Q: What is the target, and what is the starting binder?

A: The target is a VOC family protein from *Arthrobacter*, a member of a superfamily built from paired βαβββ modules. The binder is a nanobody, with both chains numbered sequentially from their first residue. The structures are predicted, and the binding changes also come from a computer model judging those predicted interfaces, not from measurements.

Target sequence: MPAAPDRFPAGSPCWADLTSSDPARAREFYAGLLGWDTVDLGRASGHYLHFRHNGDVVAGMMQNSPETTFPDFWTVYLASDDAGATAGSAAAAGGQVLLDPARALDQGTVAVLGDPTGAAIGVWQPDTLRGFARIDETRAPVWYELMTNNYPAALEFYRNVFGWETAVLSDTSEFRYSTLQSNGRPVAGVMDAAEGLPEDIPSHWEIYFGHADIDAAAEQAEQLGGSVLSVPEDSDYGRMVQLADPTGAAFWLMAAPEA
Starting binder sequence: QVQLQESGGGLVQAGGSLRLSCAASGTIYRNDLMGWYRQAPGKERELVAGIWISGSTKYADSVKGRFTISRDNAKNTVYLQMNSLKPEDTAVYYCAVRRRPHFGVKKPYVYWGQGTQVTVSS

The predicted pose of the binder on its target:
């Protein structure tokens, strides 16, 4: 019933994809856990895949390079009206351009940036692919969160480059957290993770997908060859768990929000 | 639901060594930090050393180079080797497991051991 907007506001999360060392194994895993099927976009795309829920696109997937030493990961993309201008602003704001703006067939223009805290973030300038076709429900994307080792520097970057308007959710000595506000609603989070992450784990974005039964999903993920990274637990916004797929790409499940 | 069973501690001369151990029952997750905090009289409890399942470690500045934390993942047990002990290291040492905070869980839950006294005489 909830559908994604026809156009995501600039700066808002609008897409996500998995970089996987074993896409065939990942297809089986996400099909079993989330009921997703796949469409292969063909050779011209490098066999980029769309994950779909009930025929609606919810994420993408691509092959991790066999030469890489980087683990498999999910990438979050923020909407932009002009990927070139966004990339230029990122460079001027102390970030890096990790992938120069490039055309992705007829779907849109993609770039990848490094924020000044070291987190990679995608930029999506839509053409025929507007972004997620389904959000904020079971088996679809529901939240996006930056884990940063430098909270003030991260907030400054996303404000300057993506025009974020933010609200402070928590500002205690144990927990600093801000949200990106879009039309009066929180749509993404930034967490101060300087104390919570090991020093050898860089700042990074994490993605949450909806699921109706968190405890059953955690058991099923293990049966499908994945692993459970955090205790399944209740939160202010529902029950949650962090999982890894069979090749180690981490993601969260969260009980779908109630209206 | 984690229970912590710790051992070690005691009285030692300055410059001496002690080894603490702590075994956890229940599940320790990859995101959890397991290790030791300490509390001297009249002071706040502070992190001394912690280790993740990955082997990544974290140390207070005051103990770097003198203390070494290690873990045996098969036994869910961590060890703190404390060398070159100083009178300033005198405190109750608590084994702990700290969950990682995340969206909707503002204050990370911490499971505590009973504490063991370490006393370093001059």
């Amino acid at each position: 019933m909830p559908a994604a907007p026809d156009r995501f506001p600039a700066g808002s999360p609008c897409w996500a994809d998995l970089t996987s060392s074993d896409p065939a194994r990942a297809r089986e895993f996400y099909a079993g856990l989330l009921g997703w099927d796949t469409v292969d976009l063909g050779r011209a795309s490098g066999h980029y895949l769309h994950f779909r829920h009930n025929g609606d696109v919810v994420a993408g997937m691509m092959q991790n390079s066999p030469e890489t030493t980087f683990p498999d990961f999910w990438t979050v993309y923020l909407a932009s009206d002009d990927a070139g201008a966004t990339a230029g602003s990122a460079a001027a704001a102390g970030g890096q351009v990790l992938l120069d703006p490039a055309r992705a067939l007829d779907q849109g223009t993609v770039a990848v940036l490094g924020d000044p805290t070291g987190a990679a973030i995608g930029v999506w300038q839509p053409d025929t692919l507007r972004g997620f076709a389904r959000i904020d429900e079971t088996r679809a994307p529901v939240w996006y969160e930056l884990m940063t080792n430098n909270y003030p520097a991260a907030l400054e970057f996303y404000r300057n480059v993506f025009g974020w308007e933010t609200a402070v959710l928590s500002d205690t000595s144990e927990f600093r957290y801000s949200t990106l506000q879009s039309n009066g609603r929180p749509v993404a989070g930034v967490m101060d993770a300087a104390e919570g992450l090991p020093e050898d784990i860089p700042s990074h974005w994490e993605i949450y997908f909806g699921h109706a039964d968190i405890d059953a999903a955690a058991e099923q993920a293990e049966q499908l060859g994945g692993s459970v990274l955090s205790v399944p637990e209740d939160s202010d916004y529902g029950r949650m768990v962090q999982l890894a797929d069979p090749t180690g790409a981490a993601f969260w499940l969260m009980a779908a929000p109630e209206a | 639901q984690v229970q912590l069973q710790e051992s070690g501690g005691g009285l030692v001369q300055a410059g001496g060594s002690l080894r603490l151990s702590c075994a956890a029952s229940g599940t320790i997750y990859r995101n959890d930090l397991m290790g030791w905090y300490r509390q001297a009289p009249g002071k706040e409890r502070e992190l001394v050393a912690g280790i993740w399942i990955s082997g990544s470690t974290k140390y207070a500045d005051s103990v770097k180079g003198r203390f070494t934390i290690s873990r045996d993942n098969a036994k869910n047990t961590v060890y703190l080797q404390m060398n070159s002990l100083k009178p300033e290291d005198t405190a109750v040492y608590y084994c702990a497991v700290r969950r990682r905070p995340h969206f909707g869980v503002k204050k990370p839950y911490v499971y505590w051991g009973q504490g063991t006294q370490v006393t370093v005489s001059s």

Q: What does the target's site look like?

A: Its strands offer aromatic and greasy side chains, including W143, M147, F175, Y177, M191, M240 and W252, with acidic E206 among them. Around them run two loops, one spanning A194 to I201 and the other V228 to Y237. Both carry acids, notably E195, E199, D200, E233 and D236. In the starting model, CDR1 meets the second loop, CDR2 meets the first, and the long CDR3 reaches the strands.

Q: The starting design is the first baseline. Would the R100L and K106R variant, both substitutions in CDR3, hurt the binder's predicted grip on the target?

A: Yes, it is predicted to weaken binding greatly. The baseline's R100 packs against the target's M147 and forms a salt bridge with E206. L100 instead touches M191, G196 and L197, while R106 keeps K106's contact with F175 and adds a salt bridge with D236. A likely reason is that uncharged leucine leaves E206 without its partner, though the paired edits can't be separated. The baseline stays.

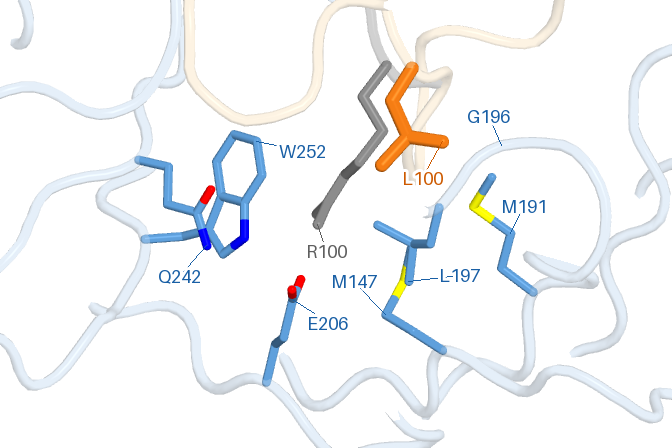
R100L, with the old side chain in gray, the new one in orange and target residues including M147, M191, L197 and E206 in blue. Here and below, any dashes link polar atoms that lie close in one sampled model; the text counts only contacts that most of the models share.

Q: Should F103Y, in the middle of CDR3, be avoided?

A: No, it is predicted to boost binding. F103 sits among the target's W143, Y177, Y237, M240 and M254, and its backbone hydrogen-bonds to E145. Y103 keeps all of that and adds packing on Y208. Tyrosine probably suits this spot because it retains the aromatic ring while adding a polar hydroxyl. F103Y joins the baseline.

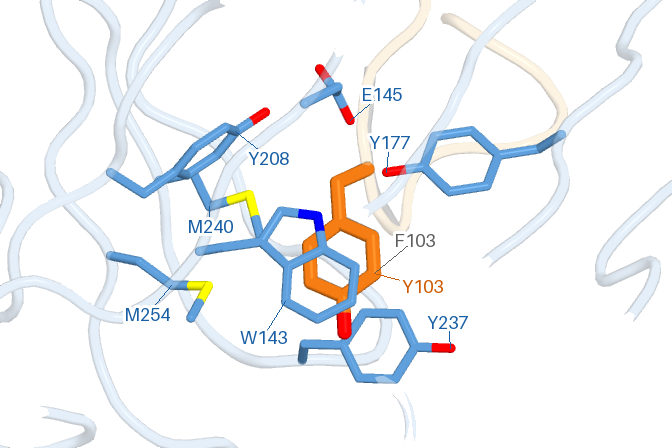
F103Y beside target residues W143, Y177, Y208, Y237 and M240.

Q: How would you describe the impact of R99Y and R100L together on predicted binding?

A: Strongly negative, most likely. In the baseline, R99 packs on the target's V231 and R100 pairs with E206. With both replaced, the model gives no reliable placement for either new side chain, so contacts can't explain the drop in detail. Losing two positive charges near an acidic site is a plausible cause, but the shares of the two edits are unknown. The baseline is unchanged.

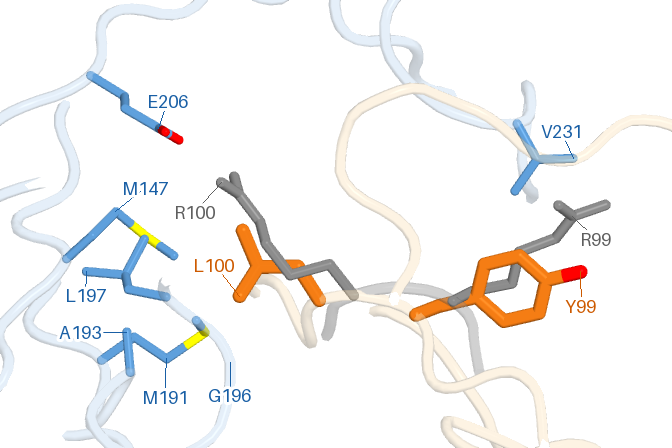
R99Y and R100L near target residues V231, M147, M191 and E206.

Q: Could you be kind and say whether after K106L, in CDR3, the binder is predicted to attach to the target better than before?

A: No, about as before. K106 packs on the target's F175, and L106 does the same. The lysine makes no modelled salt bridge here, so its charge may matter little. The substitution isn't carried forward.

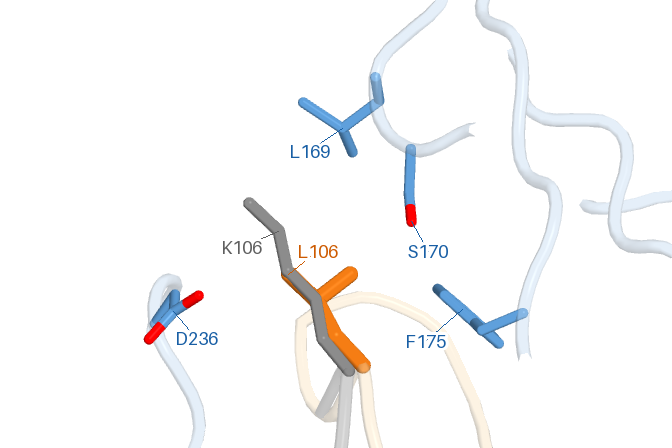
K106L beside target residues L169, S170, F175 and D236.

Q: Does combining W52K in CDR2 with R100S in CDR3 improve predicted binding, or is it a liability?

A: It's a liability, with a plain predicted drop. W52 packs on the target's L197 and P198, but K52 keeps only P198. S100 makes only slight contact with M147 and M191, and R100's salt bridge with E206 is gone. The whole pose shifts too: K58 trades its salt bridge with E195 for hydrogen bonds to the backbones of A194 and L197. Serine is probably too short and uncharged to replace R100, but W52K may share the blame. The baseline stays.

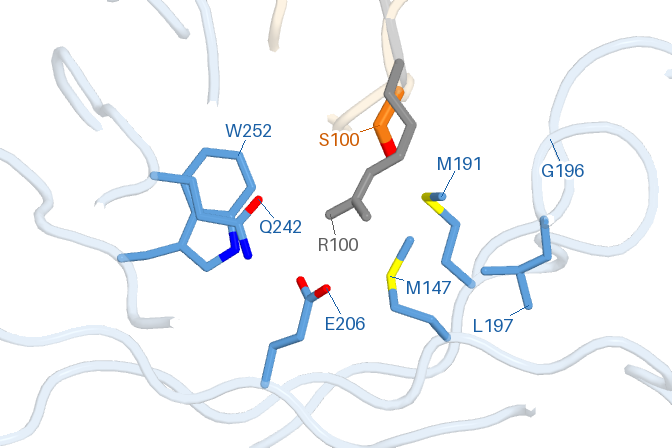
R100S near target residues M147, M191, E206 and Q242.

Q: Would the V105I and Y109K variant, with both changes late in CDR3, hurt the binder's predicted grip?

A: No, it is predicted to improve it. V105 packs on the target's S235, and the larger I105 reaches E233 as well. Y109 only grazes E233, while K109 has no steady contact in this model. Isoleucine's extra bulk may help, as may a positive charge near an acidic loop, but the pair doesn't show which matters. Both substitutions join F103Y in the baseline.

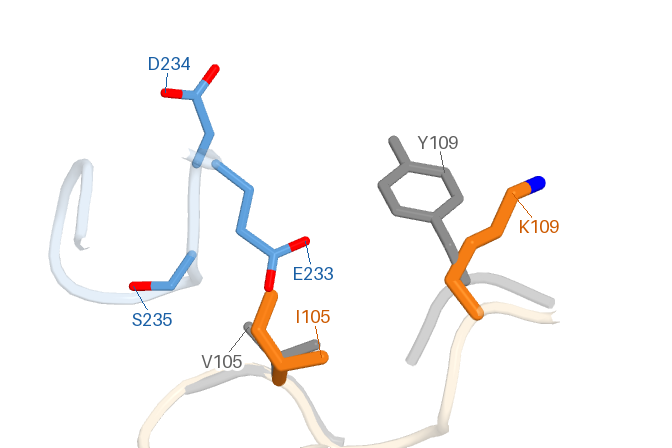
V105I and Y109K beside target residues E233, D234 and S235.

Q: Should G104S, in CDR3, be avoided?

A: Yes, predicted binding drops sharply. G104 shares a backbone-to-backbone hydrogen bond with the target's D236. S104 loses it, hydrogen-bonding to S235 and packing on Y237 instead, while neighboring Y103 loses its contact with M240. Even a small added side chain may be too much at this close backbone contact. The baseline keeps G104.

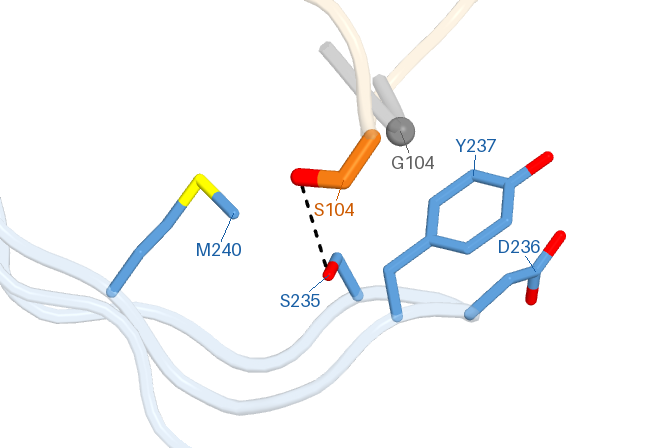
G104S beside target residues S235, D236, Y237 and M240.

Q: How would you describe the impact of Y29H, in CDR1, on predicted binding?

A: Strongly negative, most likely. Y29 packs along the target's loop from V228 to P232. H29 keeps only S230 and V231, though it gains a hydrogen bond to V231's backbone. Nearby, N31 loses its backbone pairing with L229. Histidine's smaller, more polar ring probably covers this loop less well. The baseline keeps Y29.

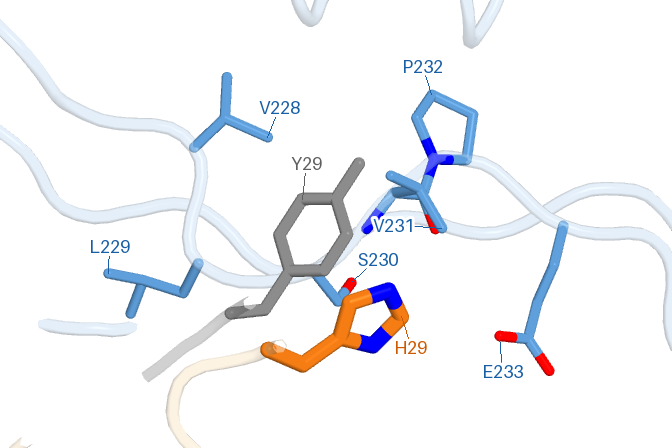
Y29H along target residues V228, L229, S230, V231 and P232.

Q: Could you be kind and say whether after W52L, in CDR2, the binder is predicted to attach better than before?

A: Yes, it is predicted to attach better. W52 packs on the target's L197 and P198, whereas L52 touches only P198. Elsewhere, Y37 gains a hydrogen bond to E195 and T57 a backbone pairing with E199, but R98 loses its bond to E195's backbone. The smaller side chain may let CDR2 settle differently, though such mixed contacts don't prove it. W52L joins the baseline.

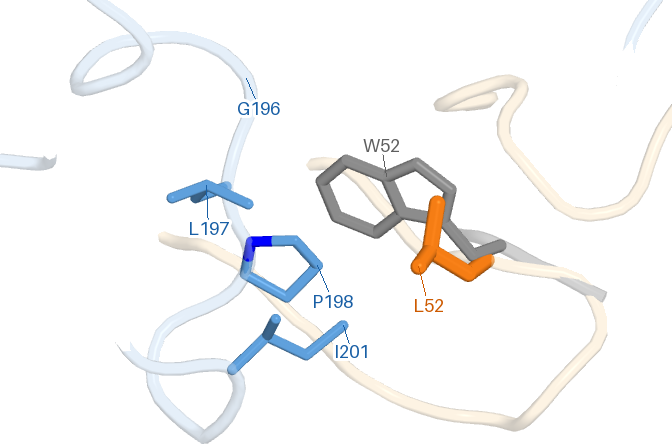
W52L beside target residues G196, L197, P198 and I201.

Q: Does R99S, in CDR3, improve predicted binding, or is it a liability?

A: It's a liability, with a large predicted drop. R99 packs on the target's V231, while S99 has no steady contact. In CDR1, Y29 loses P232, and N31 loses both its packing and its backbone hydrogen bond with L229. Serine probably lacks the length and charge that serve arginine here. The baseline keeps R99.

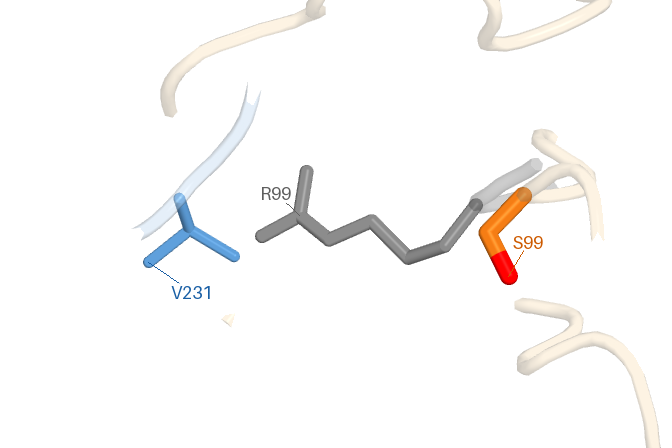
R99S beside target residue V231.

Q: Would the Y59G and R98K variant, changed in CDR2 and CDR3, hurt the binder's predicted grip?

A: Yes, it is predicted to weaken binding plainly. Y59's backbone hydrogen-bonds to the target's E199, but G59 merely comes near it. R98 lightly touches E195 and G196, while K98 forms a salt bridge with E195. That new salt bridge doesn't rescue the variant, which also loses Y37's bond to E195 and R100's to Q242. Glycine's flexibility may loosen CDR2, but neither edit is tested alone. The baseline stays.

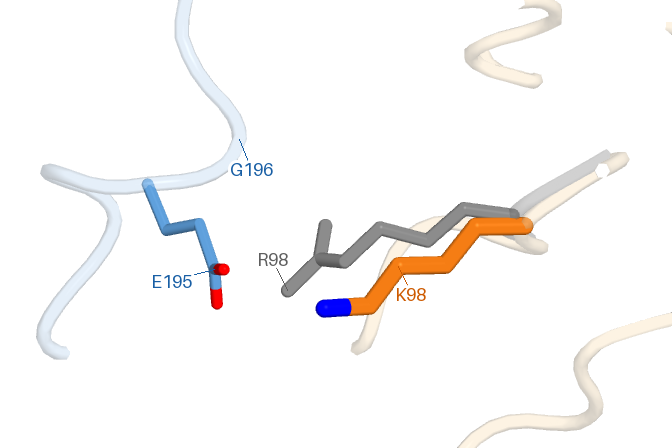
R98K beside target residues E195 and G196.

Q: Should P108H, near the end of CDR3, be avoided?

A: Yes, predicted binding falls sharply. P108 packs on the target's E174. H108 still does, and adds a hydrogen bond to E174's backbone, so the local contacts don't explain the loss. Farther away, N31 gives up its contacts with L229. Losing proline's rigidity may disturb the loop, but that is tentative. The baseline keeps P108.

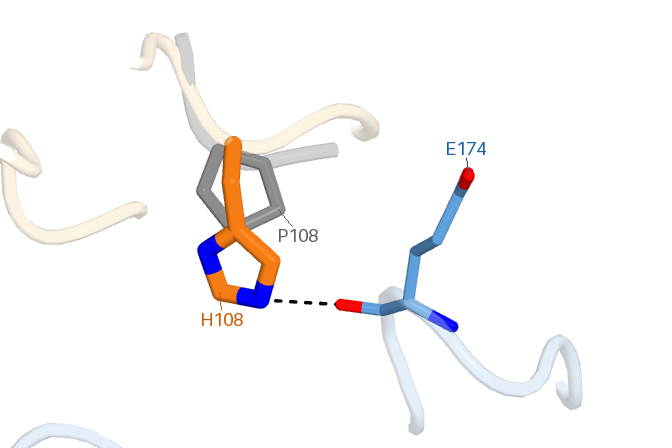
P108H beside target residue E174.

Q: How would you describe the impact of R99W on predicted binding?

A: Negative, most likely, and plainly so. R99 packs on the target's V231; W99 does too and adds E233. Yet R30 loses its backbone pairing with L229, and P101 loses F175. Since extra packing doesn't compensate, arginine's positive charge may matter beside this acidic loop, even without a modelled salt bridge. The baseline keeps R99.

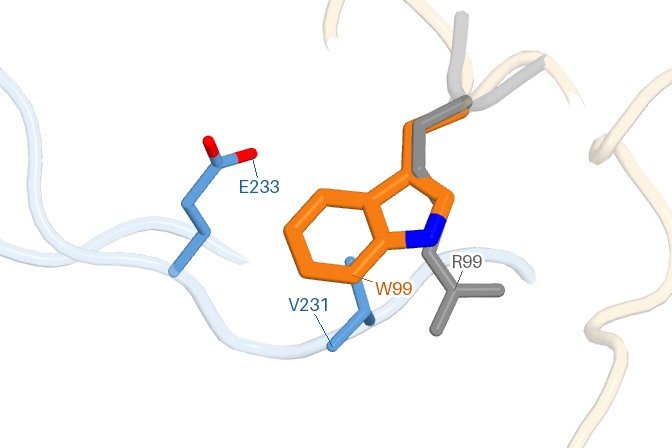
R99W beside target residues V231 and E233.

Q: Could you be kind and say whether after P101Y, in CDR3, the binder is predicted to attach better than before?

A: No, it is predicted to attach much less well. P101 packs on the target's F175 and M191, and so does Y101. The recorded losses lie in CDR1, where R30 and N31 both lose their backbone pairings with L229 and Y29 loses P232. Tyrosine's bulk may disturb the fit, though its own contacts don't show how. The baseline keeps P101.

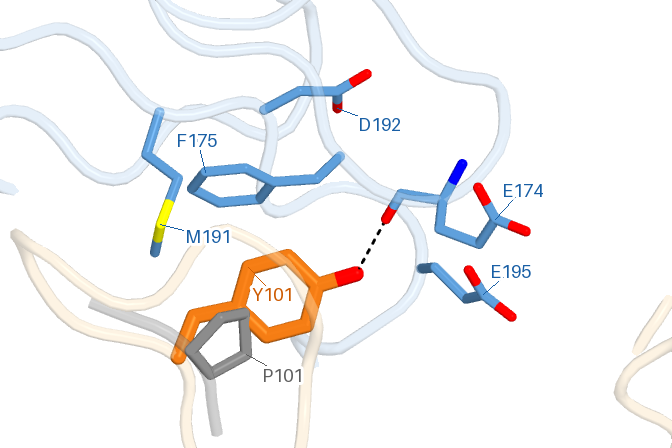
P101Y beside target residues F175, M191 and E174.

Q: Which design ends up best?

A: The best is the baseline carrying F103Y, V105I, Y109K and W52L, predicted to bind far better than the starting design. Its modelled interface is confident, and K109 now forms a salt bridge with the target's E233.

Final binder sequence: QVQLQESGGGLVQAGGSLRLSCAASGTIYRNDLMGWYRQAPGKERELVAGILISGSTKYADSVKGRFTISRDNAKNTVYLQMNSLKPEDTAVYYCAVRRRPHYGIKKPKVYWGQGTQVTVSS

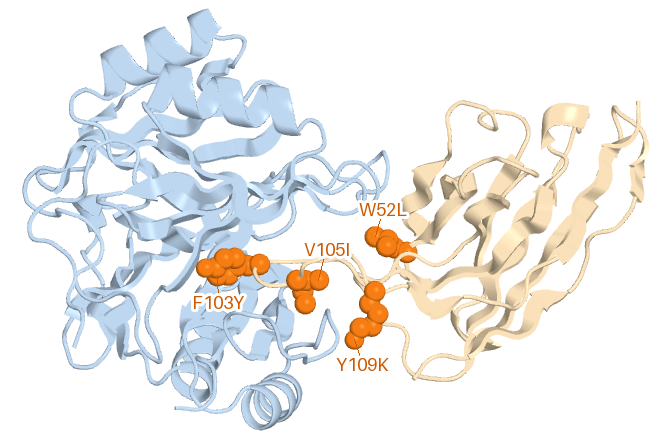
The whole final complex, with the target in pale blue, the binder in pale orange and the side chains that differ from the start as orange spheres.

Q: So what does this target want from a binder?

A: The predictions favor a CDR3 that brings both aromatic and positive side chains. Position 103 wants an aromatic ring, with tyrosine ahead of phenylalanine, among W143, Y177 and M240. Position 99 favors arginine: serine and tryptophan both fall short alone. Position 100 also seems to want arginine, facing E206, though its replacements were only tried alongside other edits. G104, P101 and P108 are best left alone, since their single replacements all cost heavily. Position 106 is more forgiving, accepting lysine or leucine.

In CDR1, Y29 suits the V228 to P232 loop better than histidine. In CDR2, leucine at 52 beats tryptophan, while lysine there remains unresolved. Isoleucine at 105 and lysine at 109 are favored as a pair. The main things to avoid are giving up positive charge at 99 or 100 and adding a side chain at 104. A new local contact is not enough by itself: S104, H108 and W99 all gain one, yet each is predicted to bind less well.